Substitutions in a minibinder against ureidoglycolate hydrolase

Target, ureidoglycolate hydrolase: MSNKTLTALPLTAAAYAPYGDVIQARTDAKDITGANQGTAEKYHWTASIVNNHPNNGGKSNMCVFHCRPTKELPFKCKILERHPYSSQAFIPMNAGNTRGYLVIVALNGEDDKPDMSTLKAFICSNVQGVNYAAGIWHHPMIALEAETDFACLVHESGINQDDCQVVDVEEWIVDVPGYTA

Starting binder: SARVERLIEKLRQILRENGADEEDEARVQELERQLAKIANSDESPEEKALDAIKLARDAAVLLYVMKRAARRRRR

Structure prediction before any mutation:
Amino acid sequence: MSNKTLTALPLTAAAYAPYGDVIQARTDAKDITGANQGTAEKYHWTASIVNNHPNNGGKSNMCVFHCRPTKELPFKCKILERHPYSSQAFIPMNAGNTRGYLVIVALNGEDDKPDMSTLKAFICSNVQGVNYAAGIWHHPMIALEAETDFACLVHESGINQDDCQVVDVEEWIVDVPGYTA
Amino acid sequence: SARVERLIEKLRQILRENGADEEDEARVQELERQLAKIANSDESPEEKALDAIKLARDAAVLLYVMKRAARRRRR
């Protein structure tokens, strides 16, 4: 019997749009202004940052994820997590020799569990950040070749079930073209 | 746009069943306004589809929030 398999795609804003935003300088952005007396361009609103914690409970947390590379490729995806009240942005901080990282996402289903029919995987370059829209199911960050630091912005209340929910999912084997473990 | 419309209908059902909070009513009205704006825009069909996808993300978040609030009040 065939295992459930998925091939990671190059990250693009169009393909990622159901799940969140791609953070990068892009010529197709609609709101670009000049800055720094002509030496910069500002790309506005590249990510929708959201805090919906009840009772104004969420506090902005700018933190750093120090991720070790996965030891196994193809990648075995067995869990997904979500932040139901907050978006979560990750921006690679150029952790040396890595070309990119892996993102695995799914929409929430009608049963309030991941809709595995919407499962997708993306190969993200080291000049692309991602923003998970609030409530989107995702695998924890996966570094591919080397230790990778990510700046992370998330709103947290300190109430575990409101901050992060983790579920076991049916195993999917994720092929990552161009990468070996 | 069909997904956004379904999500807004579910939000409206919650408001009807649980009494409208002024803030929640305003949030749902804003989603409805943005959907109408997409429908009436001069954008291409592909651009409209992308905008609707992003609006569905916002509607889905609000649905979770409002469902959770409704459960907490039913003690």
């Amino acid at each position: 019997m065939s295992n459930k398999t998925l091939t990671a795609l190059p990250l693009t804003a169009a393909a990622y749009a159901p799940y969140g935003d791609v953070i990068q300088a892009r010529t197709d952005a609609k709101d670009i202004t000049g800055a720094n007396q002509g030496t910069a361009e500002k790309y506005h609103w590249t990510a929708s940052i959201v805090n919906n914690h009840p009772n104004n409970g969420g506090k902005s947390n700018m933190c750093v994820f120090h991720c070790r590379p996965t030891k196994e490729l193809p990648f075995k995806c067995k869990i997904l997590e979500r932040h139901p009240y907050s978006s979560q942005a990750f921006i690679p901080m150029n952790a040396g020799n890595t070309r990119g990282y892996l993102v695995i996402v799914a929409l929430n289903g009608e049963d309030d569990k991941p809709d595995m029919s919407t499962l997708k995987a993306f190969i993200c370059s080291n000049v692309q950040g991602v923003n998970y829209a609030a409530g989107i199911w995702h695998h924890p960050m996966i570094a591919l070749e080397a230790e990778t630091d990510f700046a992370c912005l998330v709103h947290e209340s300190g109430i575990n079930q409101d901050d992060c929910q983790v579920v076991d999912v049916e195993e999917w084997i994720v092929d990552v073209p161009g990468y070996t473990a | 746009s069909a997904r956004v419309e379904r999500l807004i209908e579910k939000l409206r059902q919650i408001l009807r069943e649980n009494g409208a909070d002024e803030e929640d009513e305003a949030r749902v009205q804003e989603l409805e306004r943005q959907l109408a704006k997409i429908a009436n825009s001069d954008e291409s069909p592909e651009e409209k589809a992308l905008d609707a996808i992003k609006l569905a993300r916002d509607a889905a978040v609000l649905l979770y929030v409002m469902k959770r609030a409704a459960r907490r009040r039913r003690r």

All structures here are computed models of the binder with its target, and all binding outcomes are predictions drawn from them, not measurements.

1. Which is expected to bind more strongly, the I53L design or the starting binder, our first reference? Prediction: The reference, by a wide margin. Ile53, in the binder's third helix, rests against target Ala17 and Pro18, whereas with leucine the binder cannot be placed reliably. The two side chains are equal in size, so leucine's different branching may fit this spot poorly.

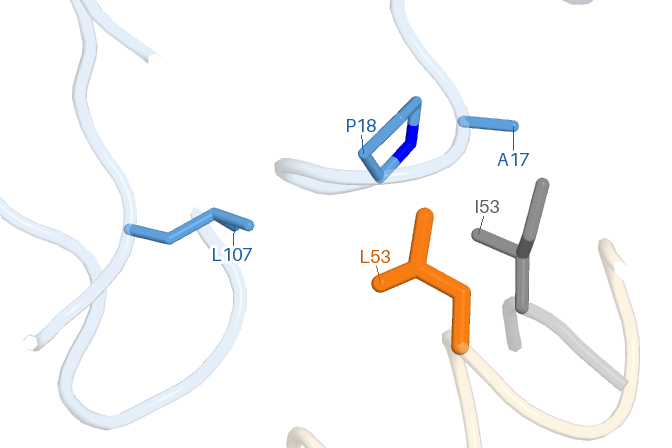
I53L near target Ala17, Pro18 and Leu107, with the old side chain gray, the new one orange and target residues blue. Only one of the repeated predictions is pictured each time, with dashes for its possible hydrogen bonds; the text follows the consensus of the predictions, so the two can differ.

2. Does I53A reduce the binder's modelled hold on the target? Prediction: No, the hold becomes firmer, and this design becomes the reference. Binder Ala53 keeps isoleucine's contacts with target Ala17 and Pro18. Together with the leucine result, this suggests a tight space where a methyl group is enough and more bulk gets in the way.

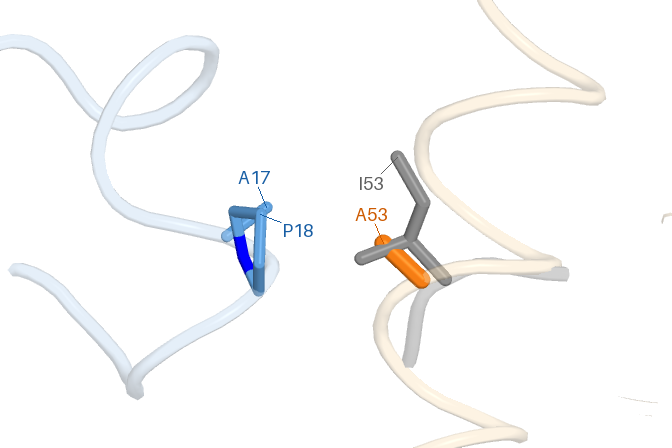
I53A beside target Ala17 and Pro18.

3. Does R57I help or harm predicted binding? Prediction: It harms it greatly. Arg57, in the binder's third helix, hydrogen-bonds to the backbone of target Ala17 and Gly20, lies against Pro18, Gly20 and Ala133, and forms a salt bridge with Asp21. Isoleucine has no charge or side-chain hydrogen-bond donors, which probably explains why no dependable complex emerges.

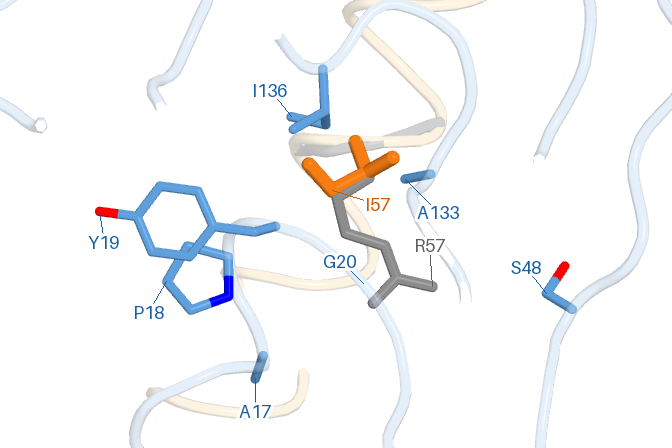
R57I laid onto the earlier design's pose, near target Ala17, Pro18, Gly20 and Ala133.

4. After E47K, is the binder expected to attach better? Prediction: No, about as before. Glu47, in the binder's third helix, forms a salt bridge with target Lys30, while lysine finds no lasting partner. Since even reversing the charge is tolerated, this bridge seems to contribute little.

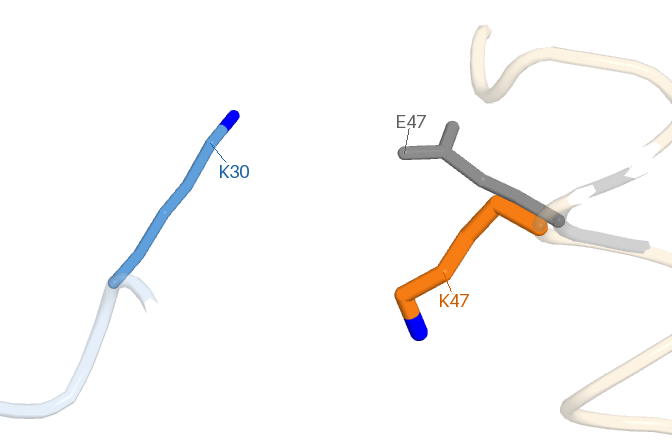
E47K beside target Lys30.

5. How does R3F+K10R rank against the reference in predicted strength? Prediction: The reference binds far more strongly. In its first helix, Arg3 leans on target Leu107 and Lys10 pairs with target Glu110. The new design has no reliable bound arrangement, so its contacts cannot show which substitution is responsible.

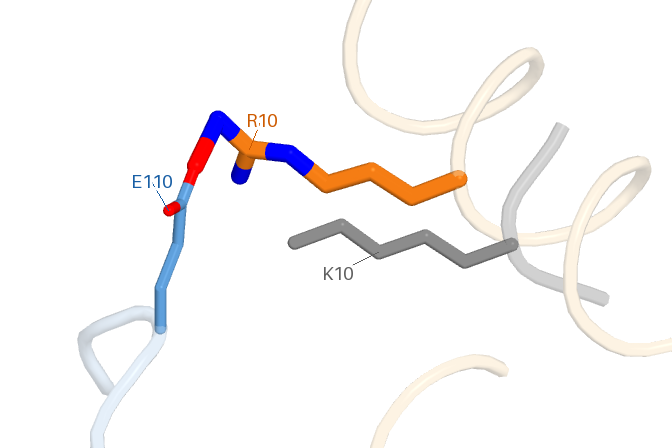
The K10R substitution beside target Glu110.

6. Does R27K loosen the computed hold on the target? Prediction: No, the hold is essentially unaffected. Arg27, in the binder's second helix, hydrogen-bonds to target Asn52. The shorter lysine keeps the positive charge but makes no persistent contact, suggesting that this bond is dispensable.

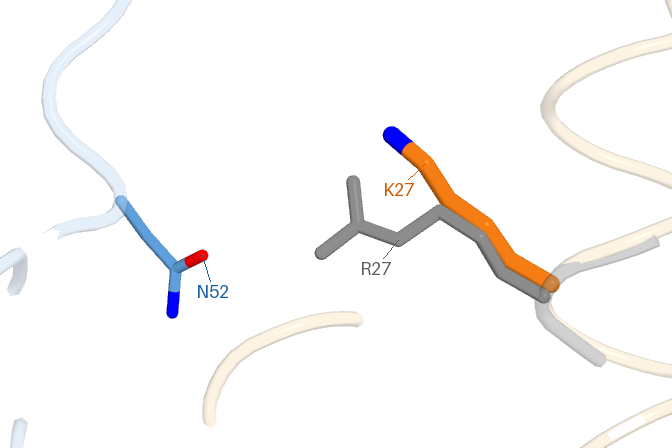
R27K beside target Asn52.

7. Is K10E+R27H helpful or harmful to modelled binding? Prediction: Very harmful. Binder Glu10 replaces the salt bridge to target Glu110 with neighbouring negative charges, and binder His27 loses the hydrogen bond to target Asn52. That bond is also lost harmlessly with R27K, so repulsion at position 10 is the likelier cause, though neither substitution is tested alone.

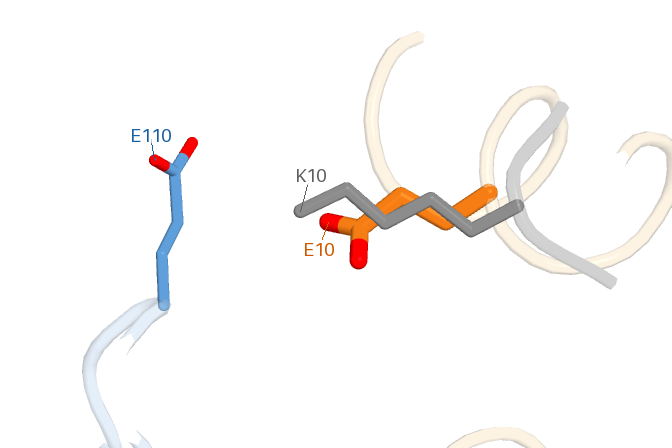
The K10E substitution beside target Glu110.

8. Does E47Y+R57H improve the predicted attachment? Prediction: No, the binder attaches far less well. In the reference, Glu47 pairs with target Lys30 and Arg57 with target Asp21, but the new design has no trustworthy placement. Histidine is shorter than arginine and mostly uncharged, and the earlier results at these positions point toward the loss of Arg57, without excluding an effect of Tyr47.

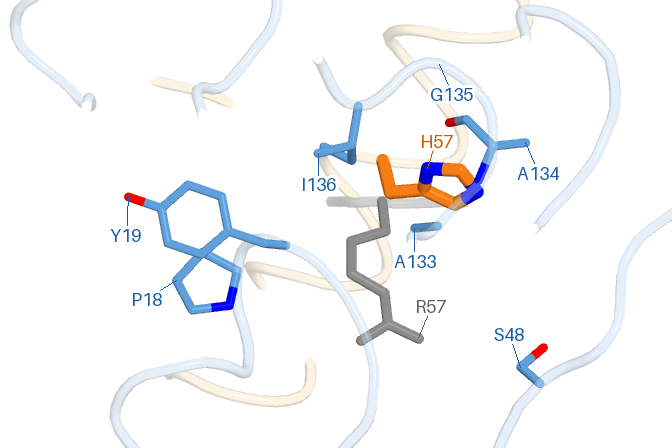
The R57H substitution near target Pro18, Tyr19, Ser48 and Ala133.

9. Which should bind more strongly in the models, R72Q or the reference? Prediction: Neither; they look equivalent. Position 72, near the end of the binder's third helix, has no stable target contact in either design. A hydrogen bond appears between binder Arg68 and target Tyr85, but brings no evident benefit.

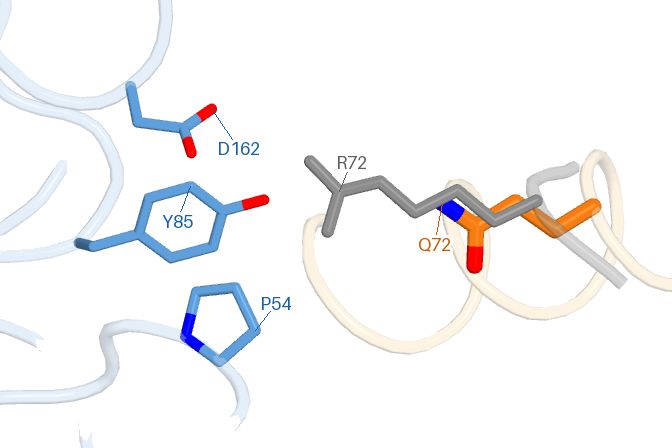
R72Q with target Pro54, Tyr85 and Asp162.

10. Is R68Y expected to weaken the binder's hold? Prediction: Yes, the hold is reduced. Arg68, in the binder's third helix, only grazes target Tyr85 and Asp162, and tyrosine makes no sustained contact. Such light contacts do not fully explain the loss, though a positive charge near Asp162 may be useful.

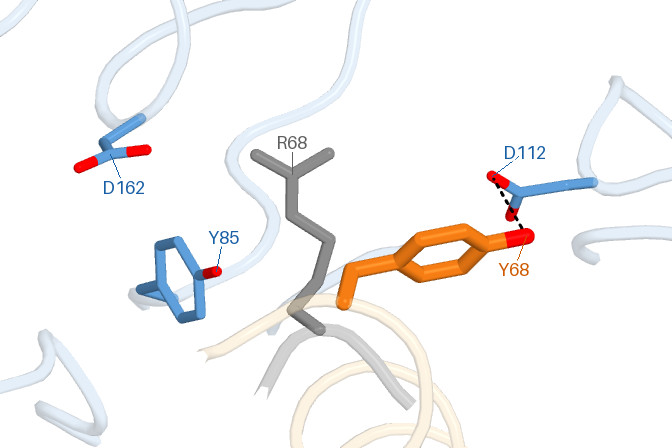
R68Y with target Tyr85, Asp112 and Asp162.

11. Does K10R+L50F help or harm computed binding? Prediction: It helps, and both substitutions enter the reference. In the binder's third helix, Leu50 touches target Ala14, while Phe50 spreads across Ala13, Ala14 and Ala17. Binder Arg10 lies against target Glu110 without lysine's salt bridge. Broader coverage of the nonpolar alanine patch is a plausible reason for the gain, but the credit cannot be separated. K10R is evidently tolerable here, which casts suspicion on R3F in design 5.

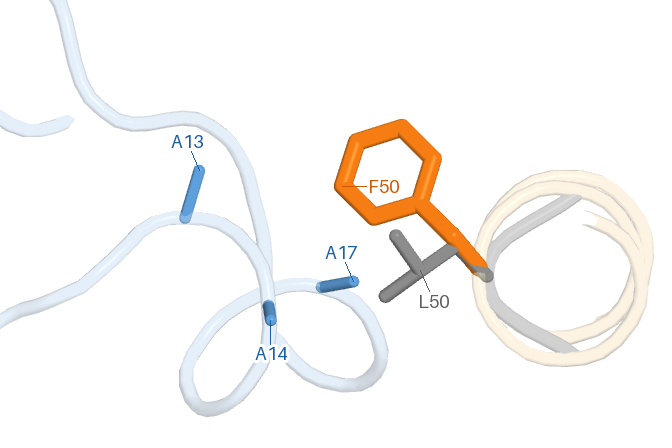
The L50F substitution beside target Ala13, Ala14 and Ala17.

12. With V61A, is the binder predicted to attach better than before? Prediction: Yes, it attaches better, making this the new reference. Val61, in the binder's third helix, sits against target Asn52 and Ala134. Alanine only brushes them, but binder Val65 now reaches Asn52. The smaller side chain may let the helix settle more comfortably against the target.

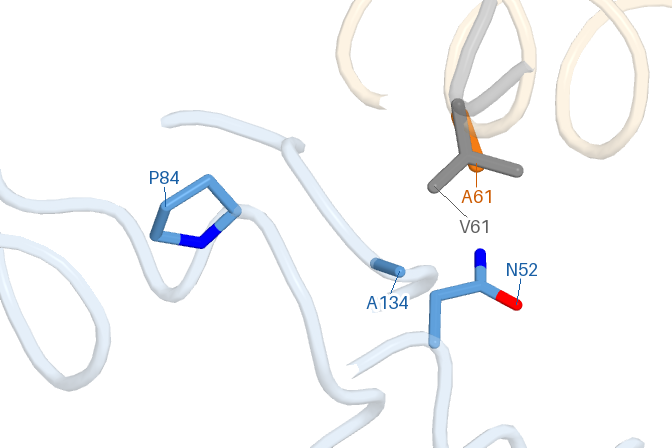
V61A near target Asn52, Pro84 and Ala134.

13. Between Y64D and the reference, which has the stronger modelled binding? Prediction: The reference. Tyr64, in the binder's third helix, nestles against target Arg82, Pro84 and Tyr85 and hydrogen-bonds to Gln165. Aspartate instead bonds to target Asn108 and brings a negative charge near Asp112. Elsewhere, binder Arg10 gains a salt bridge to target Glu110 and binder Ala61 meets target Ala134, but binder Arg68 nears the similarly charged target Arg82. Binder Arg3 and Ala53 also lose target Leu107 and Pro18, respectively, suggesting that the aromatic ring helps seat the whole binder.

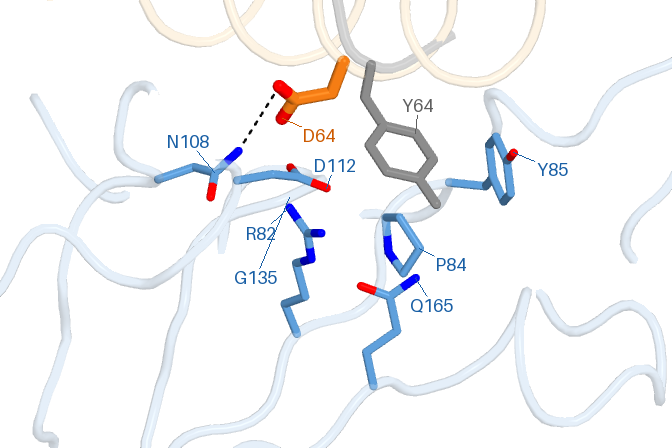
Y64D among target Arg82, Pro84, Tyr85, Asn108, Asp112 and Gln165.

14. Does V4A+A52G lessen the predicted hold? Prediction: No, it stays much the same. Binder positions 4 and 52, in the first and third helices, make no consistent contact with the target before or after. Trimming them presumably leaves the binding face intact.

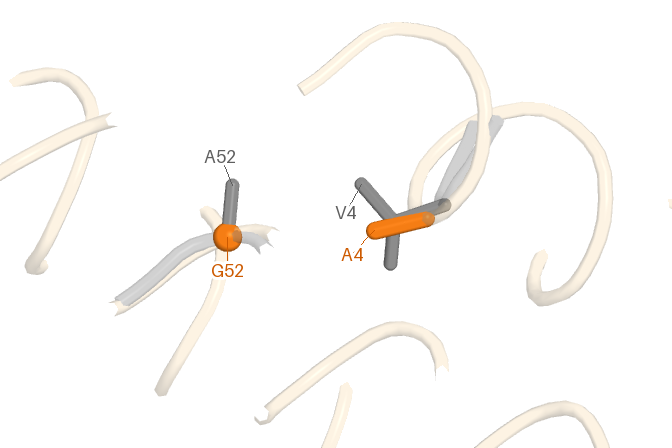
V4A+A52G, with no target residue close enough to be drawn.

15. Is A61D expected to help or harm binding? Prediction: It harms it. Binder Ala61 lightly touches target Asn52 and Ala134. Aspartate gains a hydrogen bond to Asn52, but binder Tyr64 loses its contact with target Arg82. As with valine, extra bulk may hinder the fit, and confining a charge could cost more than the new bond returns.

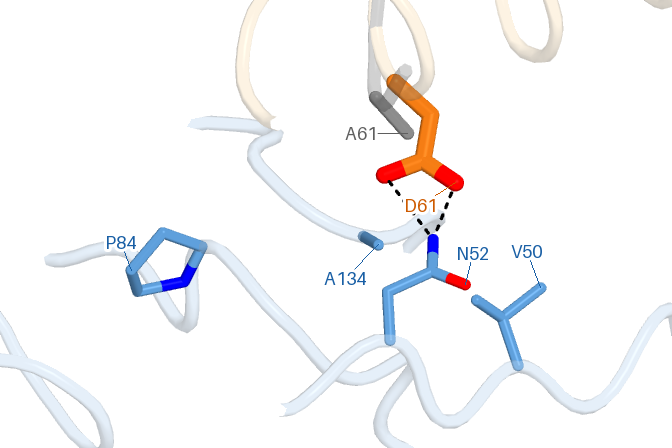
A61D near target Val50, Asn52, Pro84 and Ala134.

16. After I14V, does the modelled binder attach any better? Prediction: No, about as well as before. Neither isoleucine nor valine at position 14, in the binder's first helix, engages the target steadily, so this small nonpolar change probably has little to disturb.

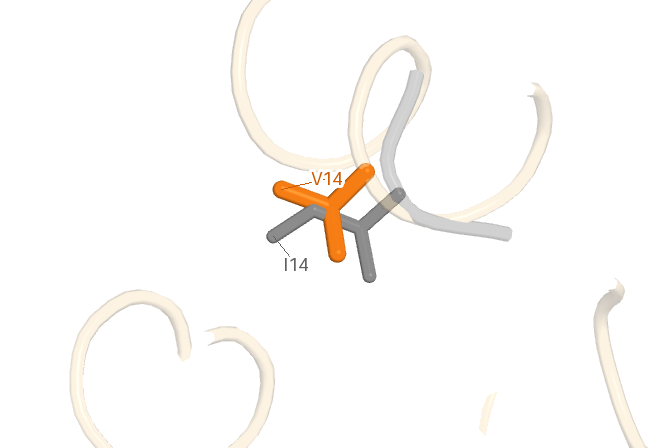
I14V, with no target residue near enough to be shown.

The best design overall is design 12, which carries K10R+L50F+I53A+V61A and is predicted to bind far better than the starting binder, with a confidently modelled interface.

Final binder: SARVERLIERLRQILRENGADEEDEARVQELERQLAKIANSDESPEEKAFDAAKLARDAAALLYVMKRAARRRRR

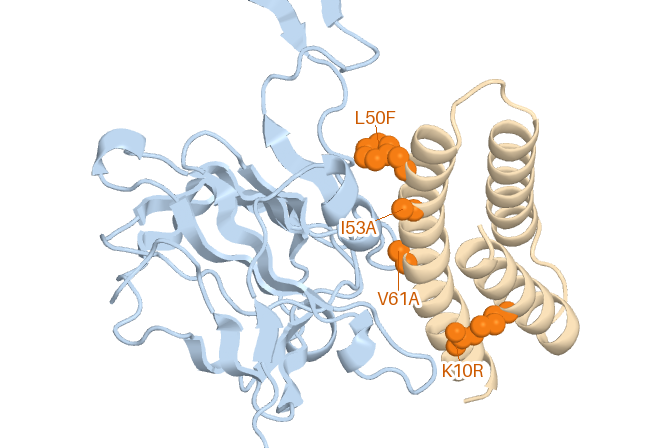
The final complex, with the target pale blue, the binder pale orange and side chains that differ from the start as orange spheres.

What does this target want from a binder? The predictions favor an interface carried by the binder's third helix, with large anchors separated by small residues. Arginine at 57 supplies the reach, charge and hydrogen bonds to engage target Asp21 and the backbone of Ala17 and Gly20. Tyrosine at 64 offers a ring to target Arg82, Pro84 and Tyr85 and a hydrogen bond to Gln165. Alanine is the best residue tried at both 53 and 61. Phenylalanine at 50 covers the target's alanine patch, although its benefit is seen only alongside K10R.

Around these anchors, binder Val65 meets target Asn52 and Tyr85, and binder Glu43 pairs with target Lys30, though neither position is varied. The predictions also favor keeping binder Arg68 and, less certainly, Arg3 against target Leu107 and a positive residue at 10 near target Glu110. They tolerate E47K, R27K, R72Q, I14V and V4A+A52G without gain. They disfavor replacing Arg57 or Tyr64, putting larger side chains at 53 or 61, and placing acidic residues at 61, 64 or probably 10.